The target is a four helix bundle protein from Mangrovibacterium.

Target sequence: MTTPDQINFRNEMKIRLRTFVLDLLKMTEQIPYSQESKTLKAQLIRSGSSVYANYRAACRARSRNEFFAKLSIVVEEADETEMWLDLLILSEISNNDQTKRLHNESLEILKIMATARKNSN

Starting binder sequence: MLSRREARRAFTRNKERLRRNFGNAFDRVRRRLRRRRRFGDDDDDDSDDLEEVLVILLRQLERRLRQLERAFRRALRQ

Modelled complex:
Amino acid sequence: MTTPDQINFRNEMKIRLRTFVLDLLKMTEQIPYSQESKTLKAQLIRSGSSVYANYRAACRARSRNEFFAKLSIVVEEADETEMWLDLLILSEISNNDQTKRLHNESLEILKIMATARKNSN
Amino acid sequence: MLSRREARRAFTRNKERLRRNFGNAFDRVRRRLRRRRRFGDDDDDDSDDLEEVLVILLRQLERRLRQLERAFRRALRQ
């Protein structure tokens, strides 16, 4: 049974993840086109969108096992999203303050999701 | 105002840091490529994209090392 505190946390997290995806879209629109940037942008948007979609699916889970399984996907996609942001910065394809802020946010999201998965086990 | 010895130490330290950071990035991408191949996904577009990222990383590492070397040579001429 989901408690009121859990419902409130999940709703706040959905908003946070949605904002994160929208900010990724805004940031990547600023990147000048190149073959390299096209590839990294596509990978980042795919993985970042997947974090949000799978978290929403996890919140609809009907069993503890399903929740853990869906949240495990969220953790994997959050880790990949952090990697793509790190690679954009490392390659200097996008290394401005906006990109660095989103990278820091991706690290926070990863920590939160890893903790939530651990606690659901 | 760096001495030639200090400029050399900074160059060596920065070069090692670049190689380490790109090496870590390469390993993270390579692990994802291996996972996708191991699970038998017939969609080769994802594997091609990851292979392209590996090429991008190598090219960018070479560019950054050239930039670092040019900065080092400029520091030695002062």

All structures and binding outcomes described here are computed predictions rather than measurements.

## Phenylalanine 39

In our computational screen, the binder substitution Phe39Arg is predicted to leave binding essentially unchanged. Neither side chain at this position in the binder's first helix keeps a lasting contact with the target, which probably explains why an aromatic ring can give way to a charge. The starting design remains the template, the sequence from which the next mutant is made.

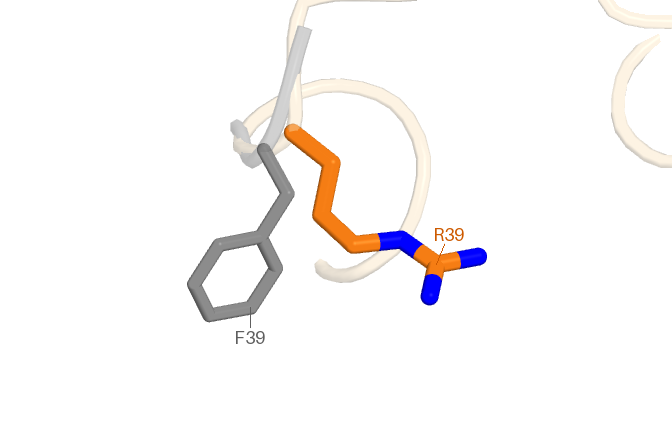
Phe39Arg, with the old side chain in gray and the new in orange; target residues, blue in the close-ups, are too distant to appear here. Here and below, any dashes link polar atoms that lie close in one sampled model; the text follows the consensus of the predictions, so the two can differ.

## Arginine 35

Applied to this binder, Arg35Ser is predicted to be roughly neutral. Arg35, in the first helix, forms a salt bridge with target Glu76, and the short serine makes no persistent contact in its place. The ion pair seems to add little, as is common when water competes for both charges. The template is unchanged.

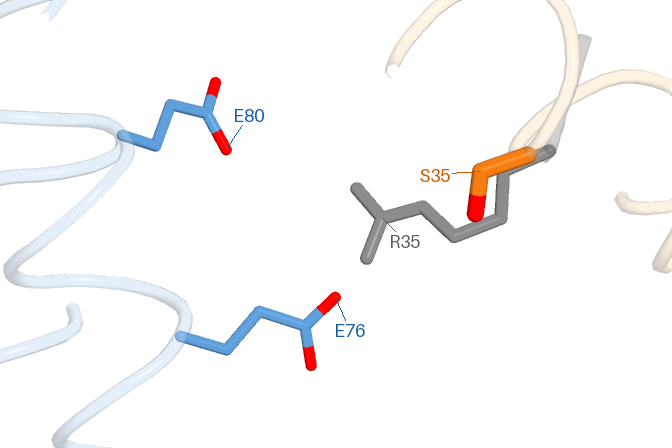
Arg35Ser beside target Glu76 and Glu80.

## Arginine 32

With Arg32His in place, the binder is predicted to hold the target more tightly. The first-helix arginine pairs with target Asp79 and Glu80 and lies against Met83. Histidine gives up the salt bridges but hydrogen-bonds to Asp79 and rests against all three residues.

Nearby, binder Arg31 gains salt bridges to target Glu76 and Asp79, and binder Arg36 a hydrogen bond to target Gln43. A compact polar ring may fit this acidic patch better while leaving room for neighboring arginines. This mutant becomes the template.

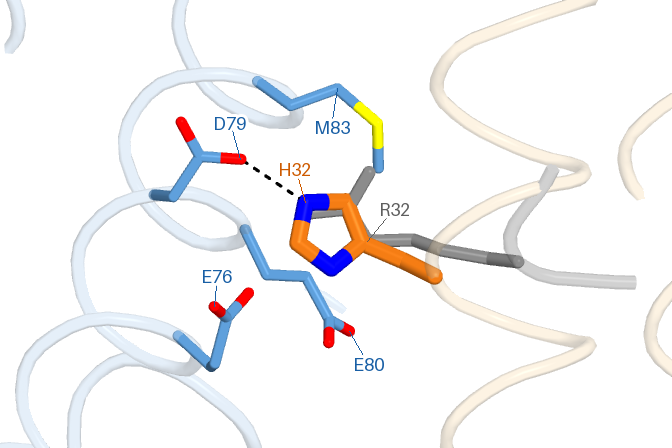
Arg32His among target Glu76, Asp79, Glu80 and Met83.

## Positions 22 and 60

Phe22Ala + Gln60Thr is predicted to weaken binding greatly. In the binder's first helix, alanine loses the phenylalanine's contact with target Leu90. In the second, threonine still meets target Ser91 but no longer reaches Ile93.

New salt bridges appear elsewhere, while binder Val29 parts from target Met83 and binder Arg31 loses its acidic partners. Removing a large nonpolar group from Leu90 is a plausible cause, though the two substitutions cannot be separated. Neither is kept.

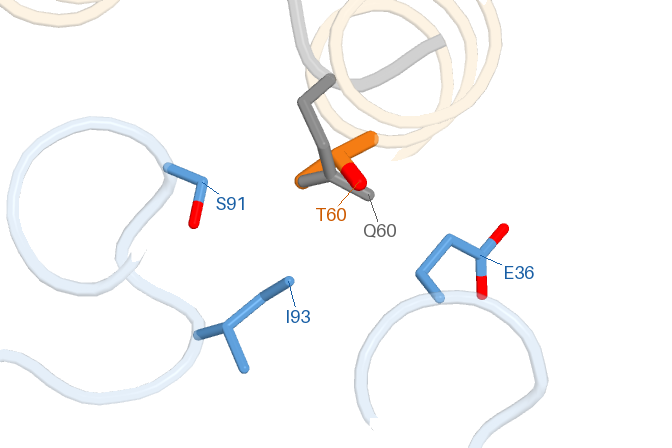
Gln60Thr near target Glu36, Ser91 and Ile93.

## Positions 22 and 36

For this binder, Phe22Met + Arg36Tyr is predicted to be highly detrimental. In the template, Phe22 covers target Leu90, while Arg36, further along the same helix, bridges to target Glu80 and hydrogen-bonds to Gln43, despite the like charge of target Arg46 close by.

The mutant has no reliably modelled binding mode, so its contacts are unknown. Methionine lacks the rigid ring and tyrosine the positive charge, and either loss could matter. The template stands.

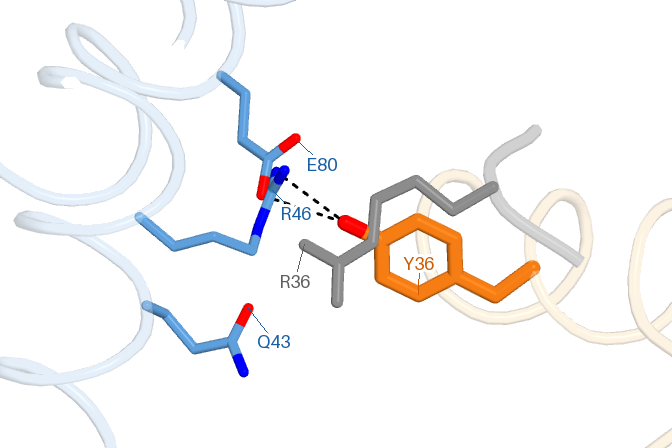
Arg36Tyr near target Gln43, Arg46 and Glu80.

## Positions 28 and 52

Carrying Arg28Met + Glu52Ser, the binder is expected to bind far more loosely. Arg28, in the first helix, forms salt bridges with target Asp79 and Glu82, hydrogen-bonds to the Asp79 backbone and lies along Met83. Methionine touches target Met83, Asp86 and Leu87 but cannot supply those polar bonds.

In the binder's second helix, serine drops the hydrogen bond from Glu52 to target Thr39. The lost arginine network is a likely contributor, although it is not tested alone. Both substitutions are discarded.

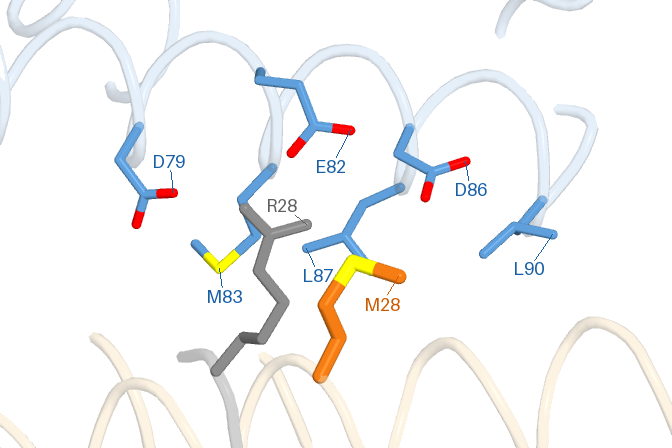
Arg28Met with target Asp79, Glu82, Met83, Asp86, Leu87 and Leu90.

## Positions 29 and 36

The screen predicts that Val29Trp + Arg36Lys sharply weakens binding. Binder Val29 nestles against target Met83 and Trp84, where a much larger indole may not fit. Lysine preserves the charge of binder Arg36 but has fewer hydrogen-bond donors for target Gln43 and Glu80. No dependable complex emerges to distinguish these explanations, and the template is retained.

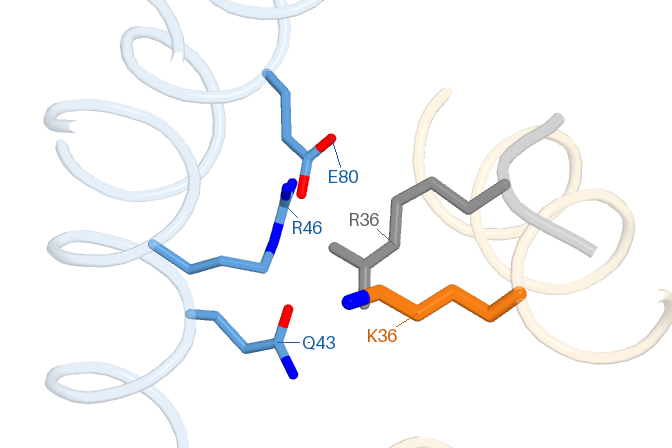
Arg36Lys near target Gln43, Arg46 and Glu80.

## Positions 35 and 64

Arg35Ala + Arg64Tyr is predicted to be about neutral for binding. Like serine, alanine at binder position 35 abandons target Glu76. In the second helix, Arg64 hydrogen-bonds to the backbone of target Leu90 and pairs with Glu92 in the nearby loop. Tyrosine loses those bonds but leans on Glu92 and hydrogen-bonds to it, which may compensate.

Binder Arg31 also loses its salt bridges, suggesting that they are not essential. The template stays as it is.

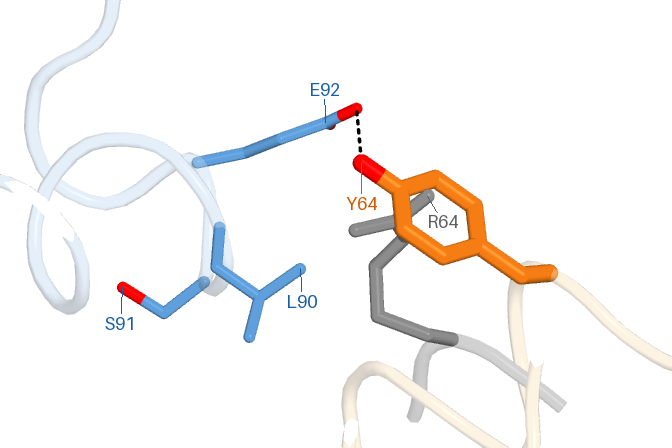
Arg64Tyr beside target Leu90, Ser91 and Glu92.

## Positions 28 and 64

With Arg28Val + Arg64Pro, the binder is predicted to bind much more weakly, and its placement on the target becomes uncertain. Valine cannot reproduce the bonds of binder Arg28 to target Asp79 and Glu82. Proline cannot replace those of binder Arg64 to target Leu90 and Glu92, and may also distort the second helix. Either substitution could be responsible, and neither is carried forward.

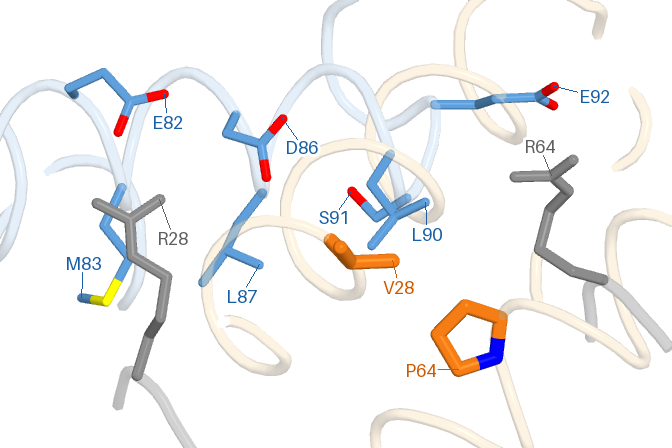
Arg28Val + Arg64Pro laid onto the template's pose, with target Glu82, Met83, Leu90 and Glu92 among the residues drawn.

## Valine 29

In the computational screen, Val29Lys is predicted to weaken binding severely. No trustworthy arrangement of the complex is found, and here a single substitution is responsible. Binder Val29 meets the nonpolar side chains of target Met83 and Trp84, so lysine would probably bring both excess length and a poorly solvated charge. Together with the tryptophan mutant, this suggests a snug, hydrophobic site. Valine stays.

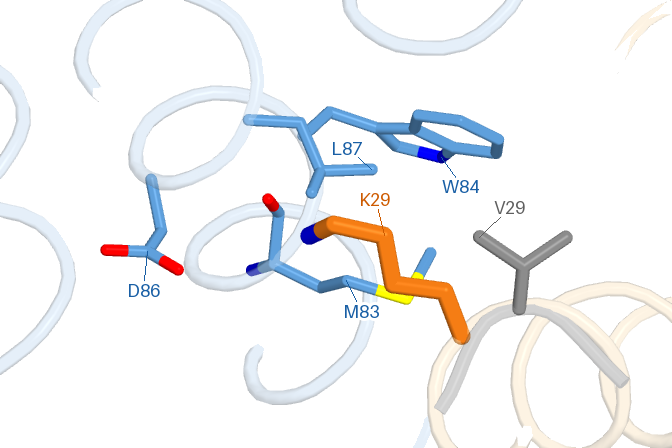
Val29Lys laid onto the template's pose, beside target Met83, Trp84, Asp86 and Leu87.

## Positions 28 and 29

Applied to the template, Arg28Met + Val29Tyr is predicted to be very damaging. The mutant again has no well-defined bound position. Methionine removes the binder charge facing target Asp79 and Glu82, while tyrosine puts a bulky ring where valine meets target Met83 and Trp84. The result agrees with earlier mutants at both positions without showing which matters more. The pair is set aside.

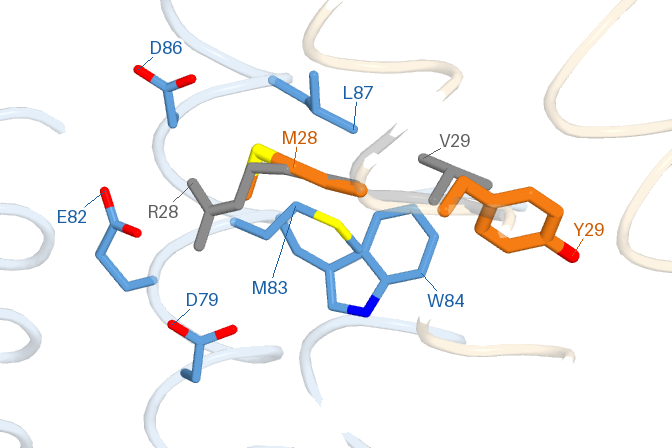
Arg28Met + Val29Tyr laid onto the template's pose, near target Asp79, Glu82, Met83 and Trp84.

## Leucine 33

After Leu33Ile, the binder is expected to bind much as before. This first-helix leucine only grazes target Gln43, and isoleucine makes no regular contact. Exchanging similar side chains at the margin of the interface apparently costs little. The template keeps leucine.

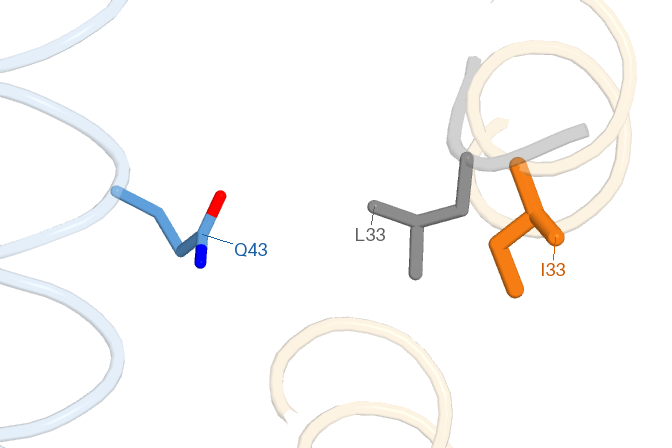
Leu33Ile near target Gln43.

## Positions 25 and 60

Ala25Ser + Gln60Ile is predicted to strengthen binding. In the binder's first helix, Ala25 only brushes target Leu87 and Leu90, whereas serine settles against Leu87. In the second, isoleucine keeps the glutamine's contact with target Ser91 and trades Ile93 for Glu36.

Binder Ile56 now touches target Gln35, and binder Arg63 gains a salt bridge to target Glu36. Binder Glu52 lets go of target Thr39, so that bond appears dispensable. Closer packing may explain the gain, but neither substitution can be credited alone. Both enter the template.

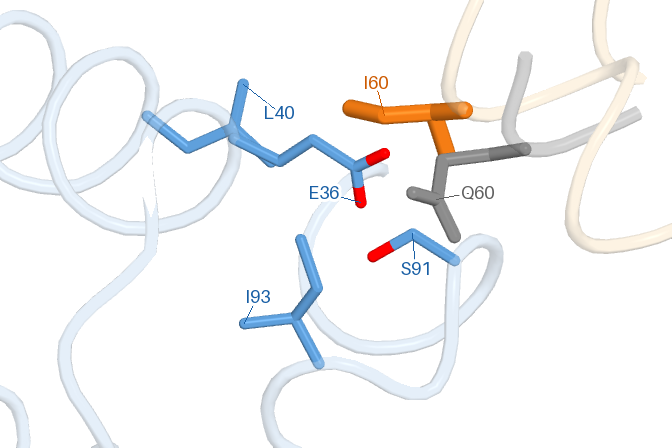
Gln60Ile among target Glu36, Leu40, Ser91 and Ile93.

## Positions 63 and 64

On this template, Arg63Lys + Arg64Asp is predicted to be strongly detrimental. Binder Arg63 links target Glu36 to the backbone of Ser91, while binder Arg64 engages target Leu90, Ser91 and Glu92. In the mutant, lysine leaves its site to take over the bonds to Leu90 and Glu92, and aspartate makes no lasting contact.

Binder Phe22 and Ser25 also lose their hold on target Leu90 and Leu87. Repulsion between the aspartate and target Glu92 may encourage this rearrangement, although the lysine could contribute too. Both arginines are retained.

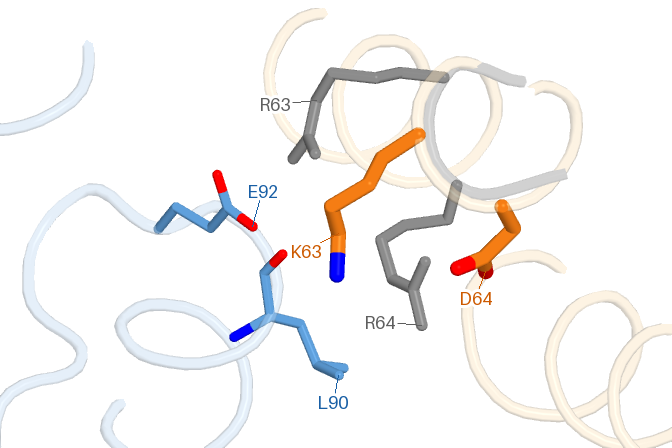
Arg63Lys + Arg64Asp with target Leu90 and Glu92, the template laid onto the mutant's pose.

## Phenylalanine 22

With Phe22Tyr, the binder is predicted to bind more loosely. The ring still lies against target Leu90, though binder Arg63, on the other helix, loses its salt bridge to target Glu36. The added hydroxyl may be awkward beside a nonpolar surface, but the local contacts do not explain the decline. Phenylalanine stays in the template.

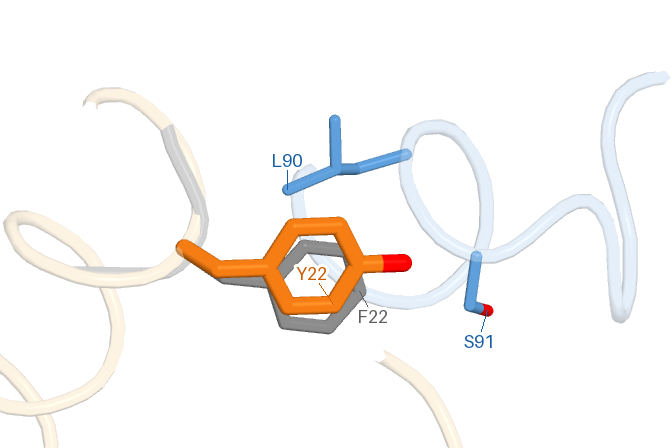
Phe22Tyr beside target Leu90 and Ser91.

## Positions 5 and 67

In our screen, Arg5Glu + Gln67Arg is predicted to make little difference to binding. Binder position 5, early in the first helix, has no sustained contact with either charge. In the second helix, Arg67 adds a salt bridge to target Glu92 where glutamine had no partner.

Binder Arg63 meanwhile loses its hydrogen bond to the target's Ser91 backbone. Any benefit may be offset, or simply small because binder Arg64 already pairs with target Glu92 in the template. Neither substitution is kept.

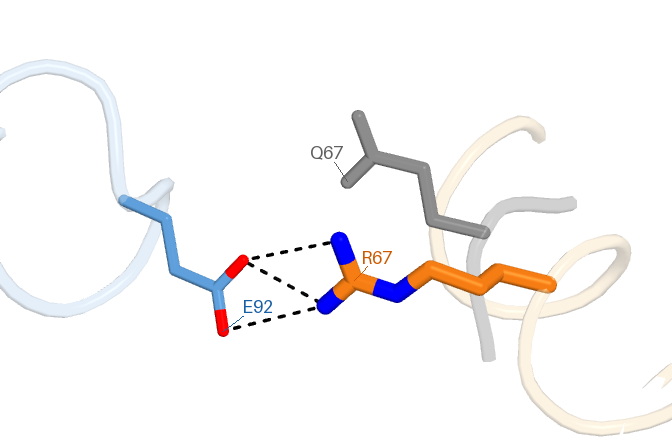
Gln67Arg beside target Glu92.

## Positions 22 and 53

For this binder, Phe22Ser + Val53Met is predicted to be markedly detrimental. Serine scarcely reaches target Leu90. In the binder's second helix, methionine keeps the valine's contact with target Trp84 and extends to Thr39 and Gln43.

Binder Ile56 loses target Gln35, and binder Arg63 its bond to the target's Ser91 backbone. Loss of the ring fits the other results at position 22, but crowding by methionine cannot be excluded. The template is unchanged.

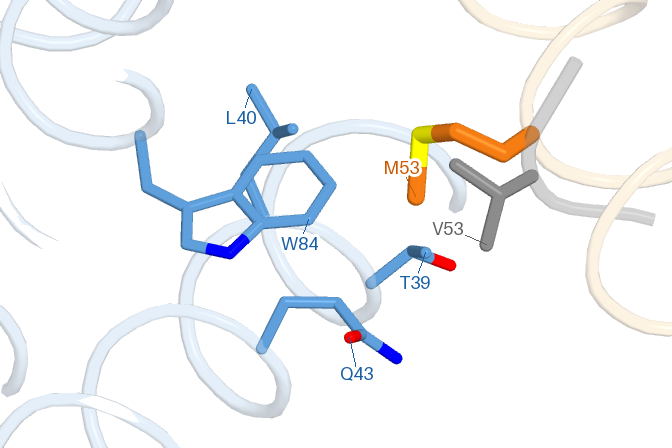
Val53Met among target Thr39, Leu40, Gln43 and Trp84.

## What the target favors

The best design carries Ala25Ser + Arg32His + Gln60Ile. It is predicted to bind far better than the starting design, with a confidently modelled interface.

Final binder sequence: MLSRREARRAFTRNKERLRRNFGNSFDRVRRHLRRRRRFGDDDDDDSDDLEEVLVILLRILERRLRQLERAFRRALRQ

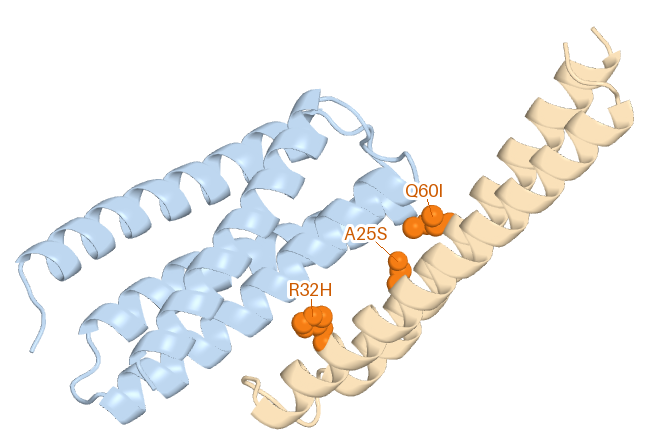
The final complex, with the target in pale blue, the binder in pale orange and the substituted side chains as orange spheres.

The predictions favor a binder that covers the target's Met83, Trp84, Leu87 and Leu90 with closely fitted nonpolar side chains. Binder Val29 and Phe22 have the clearest support, since each loses predicted affinity through a single substitution. Binder Val53 and Leu57 complete this surface, and Ser25 with Ile60 is favored as a pair.

Around that core, the target's acidic residues call for polar or positive partners. The predictions favor histidine over arginine at binder position 32, facing target Asp79 and Glu80. They also support keeping binder Arg28, Arg36, Arg63 and Arg64, although that evidence comes from double mutants and position 64 appears to tolerate tyrosine. Binder positions 5, 33, 35, 39 and 67 seem permissive, and an extra peripheral salt bridge brings no clear gain.

On these predictions, a designer should avoid bulk or charge at binder position 29, replacement of Phe22 even by tyrosine, loss of the positive charge at 28, and proline or an acidic side chain at 64.